User: The target is the head-to-tail stopper from Pseudoclavibacter, possibly just one domain of it: MSLHMPFAPGVVRLRAKTKTDPYSKAPVGEDWKNPDREVIAGAAVLTVNSTDPADPLRKRVISTKNLTLPPTADVVDTDRIEYGGKVYTIDGEIQRDTNPFTGDTLAATAILRGSNG
The starting design is a 93-residue minibinder: SERKKLQKLYKQLPKEIRVEIREMAYFTALARNAGNPELAKYMKKELEKFIRKMASGKGSKKDIKNIVRKIYYELKKQGNEELLDLLLSFFNN

Structure prediction before any mutation:
Amino acid sequence: MSLHMPFAPGVVRLRAKTKTDPYSKAPVGEDWKNPDREVIAGAAVLTVNSTDPADPLRKRVISTKNLTLPPTADVVDTDRIEYGGKVYTIDGEIQRDTNPFTGDTLAATAILRGSNG
Amino acid sequence: SERKKLQKLYKQLPKEIRVEIREMAYFTALARNAGNPELAKYMKKELEKFIRKMASGKGSKKDIKNIVRKIYYELKKQGNEELLDLLLSFFNN
Repeated sequence: MSLHMPFAPGVVRLRAKTKTDPYSKAPVGEDWKNPDREVIAGAAVLTVNSTDPADPLRKRVISTKNLTLPPTADVVDTDRIEYGGKVYTIDGEIQRDTNPFTGDTLAATAILRGSNG
Repeated sequence: SERKKLQKLYKQLPKEIRVEIREMAYFTALARNAGNPELAKYMKKELEKFIRKMASGKGSKKDIKNIVRKIYYELKKQGNEELLDLLLSFFNN
């Protein structure tokens, strides 16, 4: 058994390069022109549909993209995720699940948000 | 505590079996995060039983295959093709 997925496409972590003002040395922002890319073996992006409990009479469906990462993945909440030809941002904080059998980190999870459009 | 007892039993198991348990445990996180907490709860309970059965000398890899088979049919019944594909990729090796 393996954690890597046999299917393409993979899940790619995108990380902005840091630009600094050459005179002040202060950060001037993120450089997304050529972000650092890392394929995350064993990661998955899955679509979850749910009924909005605040409005059950209207039966509105809420659709989210959920990211699951192996515990060794180098991902922080300012990174972006490329999956299926689309780029997502991480909505909120990355949650770290504890392995109930070992006590170590089992997985990291996050909710993904697409571009506003 | 029950968690400490379970961890001790897990550590007694052969490395090959421990790897399978860790991959099954990761899949429970996938199931929960895919909006299937009942499946994740079922898988956790079955893994606990499997660890105890293996530690007592009565278990085998057939027990893992039976758990995976039940998960497969439940996911197929639900029409959850994404999680079903992941299940097959994890356990068809």
Where does it sit?

Reply: Binder helices 2 and 5 lie across target strands carrying A44, L46 and T68, while helices 1, 2 and 3 surround F101 on a target loop. All structures and binding changes here are computed predictions, not laboratory measurements.

User: Call the best design so far the baseline. Is the binder substitution L30I likely to harm binding?

Reply: No, it is predicted to help, and it joins the baseline. On helix 2, leucine touches target T68, whereas isoleucine reaches A44 too. Its branching may fit these strands better. Binder A25 also gains contact with target L106, and binder L83 with target L46.

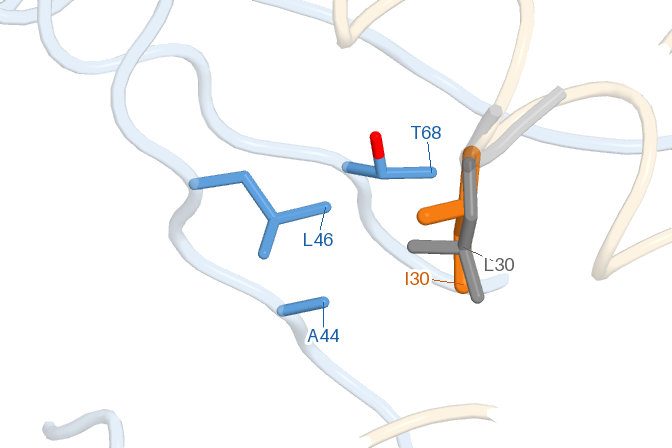
L30I near target A44, L46 and T68, with the old side chain gray, the new one orange and target residues blue. The close-ups each come from a single predicted structure, whose polar contacts are dashed; a bond that most other predictions lack is treated as absent in the text.

User: Do Y10K, Y26F, K44M and E48P together leave affinity intact?

Reply: No, predicted affinity drops sharply, and the mutant cannot be placed reliably. In the baseline, binder Y26 hydrogen-bonds to the backbone of target G42 and T68, while the other three border the target's F101 loop. Losing the Y26 hydroxyl or putting proline in helix 3 could each hurt, but neither effect is isolated.

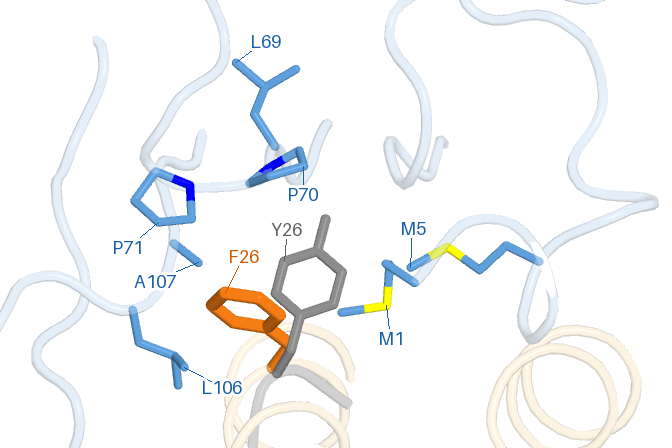
Y26F laid onto the baseline pose, near target L69, P70 and A107.

User: Does the A25L mutant show enhanced affinity over the baseline?

Reply: Yes, predicted affinity is enhanced, and A25L is kept. This helix 2 alanine touches target F101 and L106; leucine adds P100, plausibly filling hydrophobic space beside the loop. Binder Q7 gains a hydrogen bond to the target's P100 backbone, although binder L47 loses contact with F101.

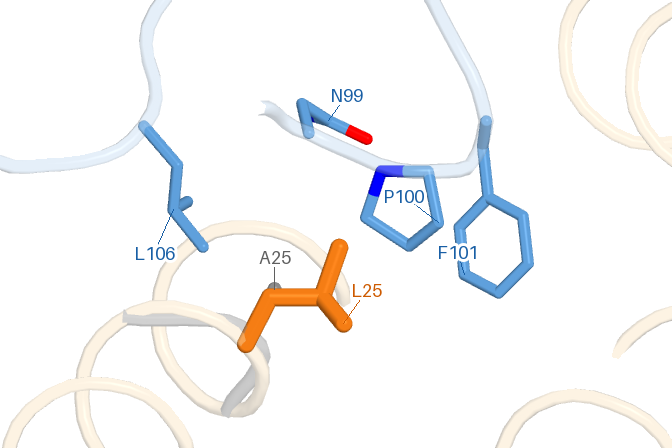
A25L beside target P100, F101 and L106.

User: Is E23N likely to be harmful?

Reply: No, it is predicted to be neutral, so the baseline stands. Binder E23, on helix 2, has no consistent partner in this baseline. Asparagine rests against target L3, but contact with that possibly flexible terminal stretch seems to add little.

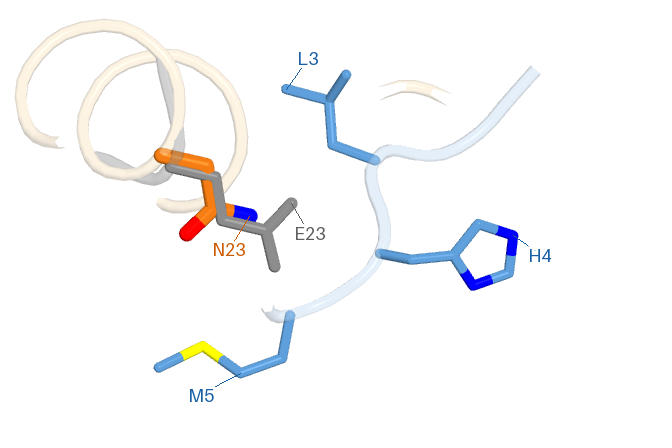
E23N near target L3, H4 and M5.

User: Does E23L leave affinity intact?

Reply: Yes, modelled affinity holds, and the baseline is unchanged. Leucine only grazes target M5 and P6, perhaps burying too little surface to matter.

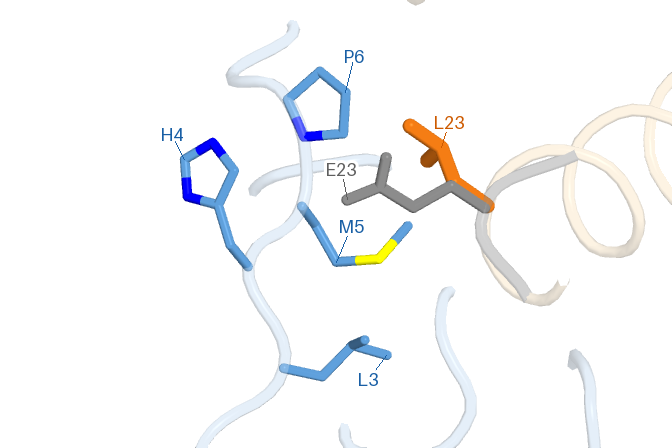
E23L near target L3, M5 and P6.

User: Does combining E23S, A34Q, F91M and N93D enhance affinity?

Reply: No, predicted affinity is diminished, and the mutant is set aside. Binder S23 hydrogen-bonds to the backbone of target L3, binder Q34 reaches target V48 as well as L46, and binder M91 settles against target M1. Binder position 93 remains unengaged. These added contacts do not explain the decline, and no single substitution can be blamed.

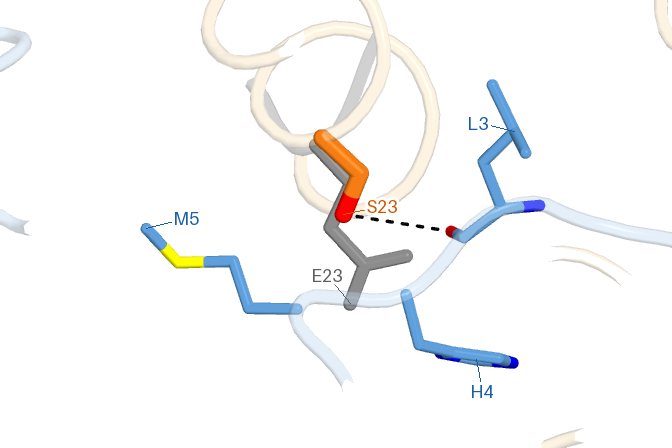
E23S near target L3, H4 and M5.

User: Is L83K likely to harm binding?

Reply: Yes, the predicted harm is severe, so leucine stays. Binder L83, on helix 5, lies against target L46; with lysine, no dependable binding arrangement emerges. A charge is probably costly on this hydrophobic patch, and may also unsettle the binder's own packing.

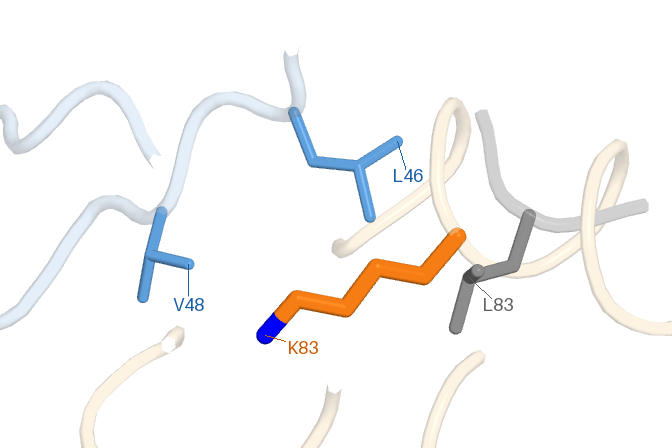
L83K near target L46 and V48.

User: Does A34G leave affinity intact?

Reply: Predicted affinity actually increases, and A34G is carried forward. The helix 2 alanine presses on target L46, whereas glycine just brushes L46, T47 and V48. Removing the methyl group may let the helix sit more comfortably against the strand, though the contacts alone do not establish that.

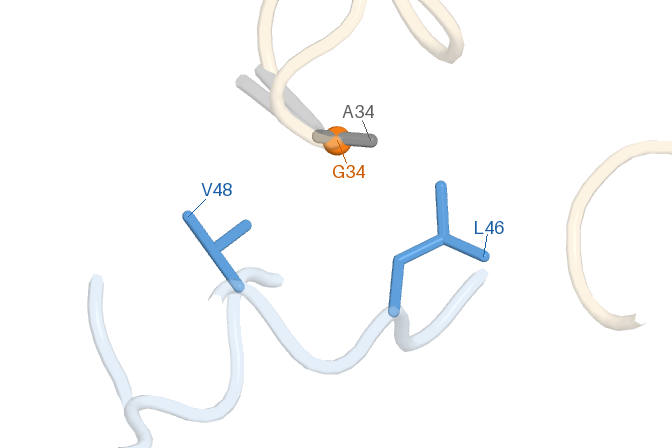
A34G near target L46 and V48.

User: Does the mutant with Y26F, A29P, K65E and E82L show enhanced affinity?

Reply: No, predicted affinity is greatly diminished, its placement is uncertain, and the baseline stands. The substitutions remove groups through which binder Y26 and E82 hydrogen-bond to target G42 and T47, respectively. Proline may also distort helix 2, while binder K65 has no regular target partner to lose. The individual effects cannot be separated.

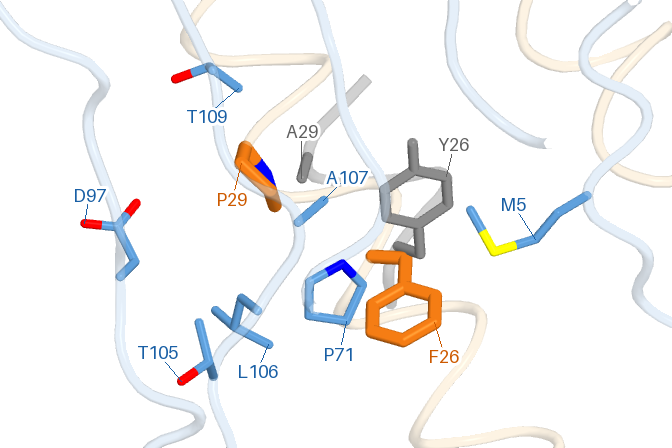
Y26F and A29P near target M5, D97, L106 and A107.

User: Is E20D likely to be harmful?

Reply: No, it is expected to be neutral, and it is not adopted. The helix 2 glutamate makes no lasting target contact, and aspartate only skims target M1, S2 and L3. Keeping the charge at this peripheral position probably changes little.

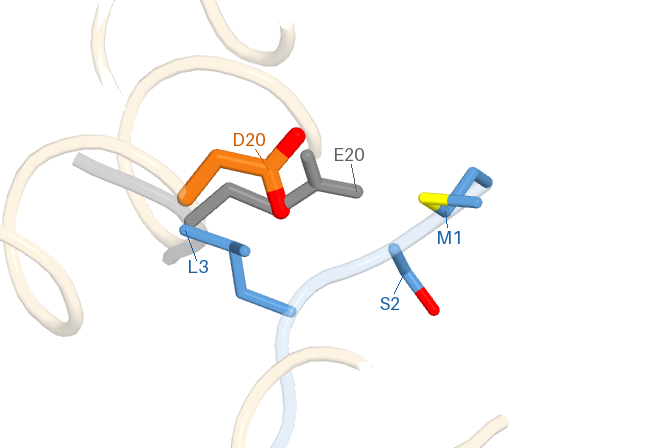
E20D near target M1, S2 and L3.

User: Do L6I, K44L, I64L and S89A leave affinity intact?

Reply: Modelled affinity in fact rises, and all four enter the baseline. On helix 3, binder K44 touches target P100, while leucine covers both P100 and F101. Binder I6 retains contact with target F101, binder position 64 still has no target partner, and position 89 trades a light touch on target F7 for one on P6. Better hydrophobic coverage by L44 is plausible, but the credit belongs to the group.

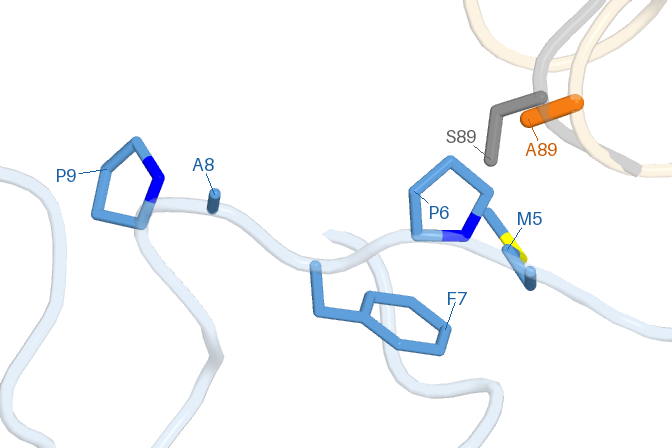
S89A near target P6, F7 and A8.

User: Does T28F enhance affinity over the baseline?

Reply: No, predicted affinity is diminished, so threonine remains. Both side chains make only glancing contact from helix 2 to target L106, so the ring seems to add bulk without useful packing. Binder R22 gains a hydrogen bond to the target's T105 backbone, and the contacts leave the loss unexplained.

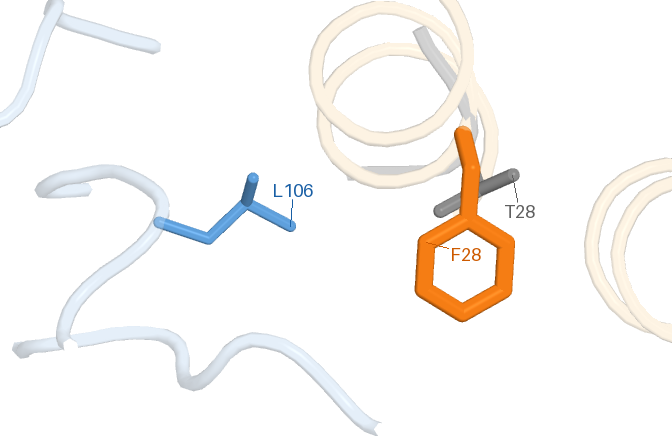
T28F beside target L106.

User: Are E23F, Y26R, N33Q and L86E likely to be harmful together?

Reply: Yes, they are predicted to be very harmful, leaving no reliable placement, and none is kept. In the baseline, binder E23 now touches target L3, and binder Y26 nestles among target G42, T68, L69, P70 and A107. Binder N33 hydrogen-bonds with target N66, L67 and T68, and binder L86 covers target A44 and L46. New charges at two packing sites and a longer amide could all disturb this, in unknown proportions.

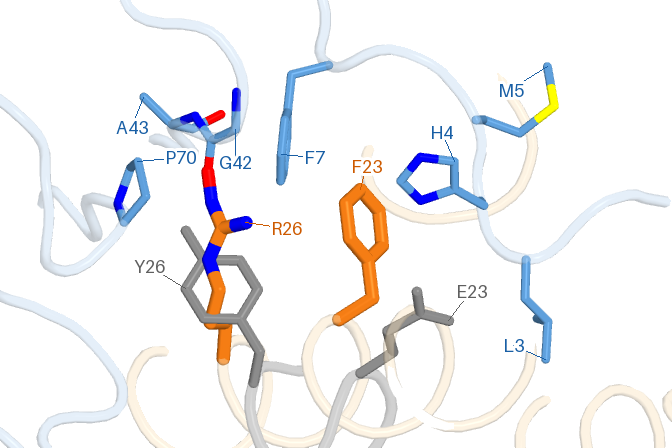
Y26R and E23F near target L3, M5, G42 and P70.

User: Does E82R leave affinity intact?

Reply: Yes, predicted affinity is intact, though the baseline retains E82. From helix 5, glutamate hydrogen-bonds to the backbone and side chain of target T47. Arginine instead bonds to the target's V45 backbone and Y83, and both lie against target L46. The new partners may compensate for the old despite the reversed charge.

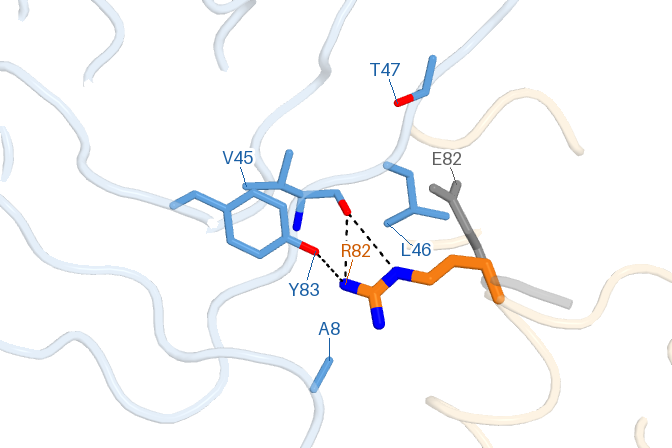
E82R near target V45, L46, T47 and Y83.

User: Does the mutant with E16H, E23F, R32Q and D85Q show enhanced affinity?

Reply: No, computed affinity is lower, and the baseline stands. R32Q removes the salt bridge from helix 2 to target D97, and binder L44 and E48 lose contact with target F101. Binder F23 touches target M5 as well as L3, while binder positions 16 and 85 stay unengaged. The lost salt bridge is a reasonable suspect, but R32Q is not tested alone.

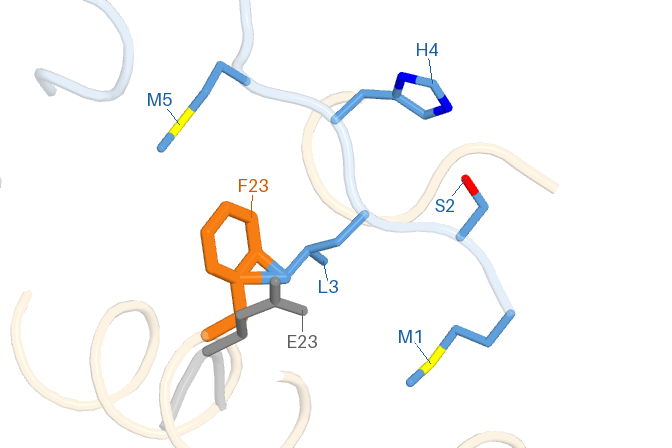
E23F near target L3, H4 and M5.

User: Is I30K likely to harm binding?

Reply: Yes, it is predicted to be harmful, so isoleucine stays. Lysine preserves contact with target A44 and T68 and adds a hydrogen bond to the G42 backbone. That bond may not repay the cost of partly burying a charge.

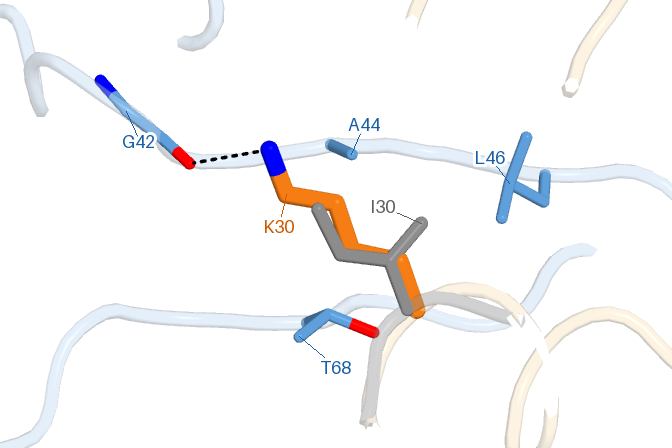
I30K near target G42, A44 and T68.

User: Does I30W leave affinity intact?

Reply: No, predicted affinity drops steeply, and the mutant is discarded. Tryptophan still touches target A44 and T68, but binder Y26 loses its packing against target G42. The large ring probably crowds a space that suits isoleucine.

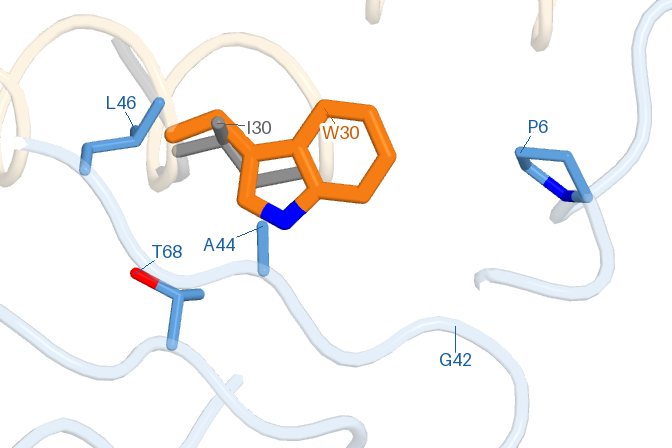
I30W near target G42, A44, L46 and T68.

User: Does G34E enhance affinity over the baseline?

Reply: No, modelled affinity is greatly diminished, so glycine remains. Glutamate presses against target L46, which glycine only brushes. Binder E82 loses its hydrogen bond to the target's T47 side chain, and binder L86 loses contact with target A44. Bulk and charge here may disturb the seating of helix 5.

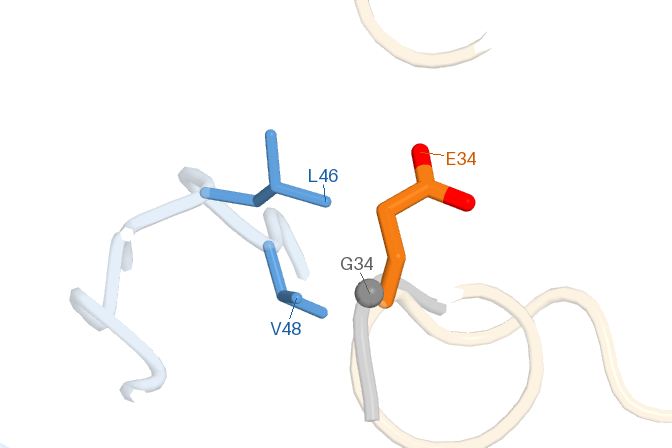
G34E near target L46 and V48.

User: Which design comes out best overall?

Reply: The one carrying L6I, A25L, L30I, A34G, K44L, I64L and S89A. It is predicted to bind far better than the start, with a confidently modelled interface.
Its sequence is: SERKKIQKLYKQLPKEIRVEIREMLYFTAIARNGGNPELAKYMLKELEKFIRKMASGKGSKKDLKNIVRKIYYELKKQGNEELLDLLLAFFNN

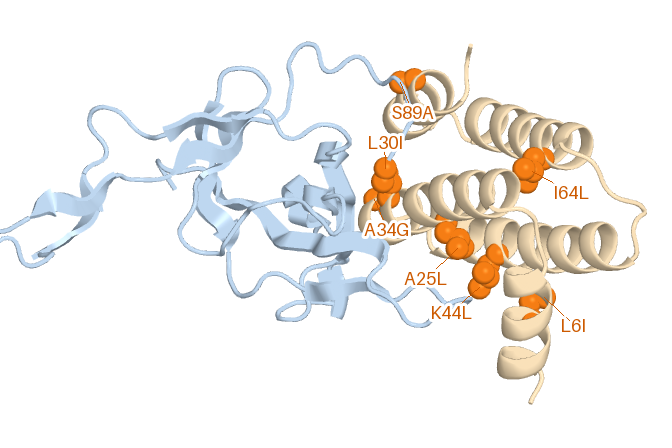
The final complex, with the target pale blue, the binder pale orange and side chains that differ from the start as orange spheres.

User: What does this target want from a binder?

Reply: The predictions favor a largely hydrophobic cradle around target P100 and F101, formed by binder I6, Y10, I21, L25, L44, L47 and I51, with Q7 and E48 alongside. Leucine at binder position 25 helps on its own; the evidence for L44 comes only from a group.

Against the target's strands, they favor a close fit: isoleucine at binder position 30, glycine at 34, and leucines at 83 and 86 over target L46. They also favor retaining binder Y26 for its ring and hydroxyl, N33 for its hydrogen bonds and R32 for its salt bridge, though these are only ever changed in combinations. Binder position 82 accepts glutamate or arginine, both long and able to hydrogen-bond.

The predictions disfavor lysine at binder positions 30 and 83, large rings at 28 and 30, glutamate at 34, and possibly prolines within the interface helices. Extra contacts from binder positions 20 and 23 to the target's N-terminus bring no predicted gain.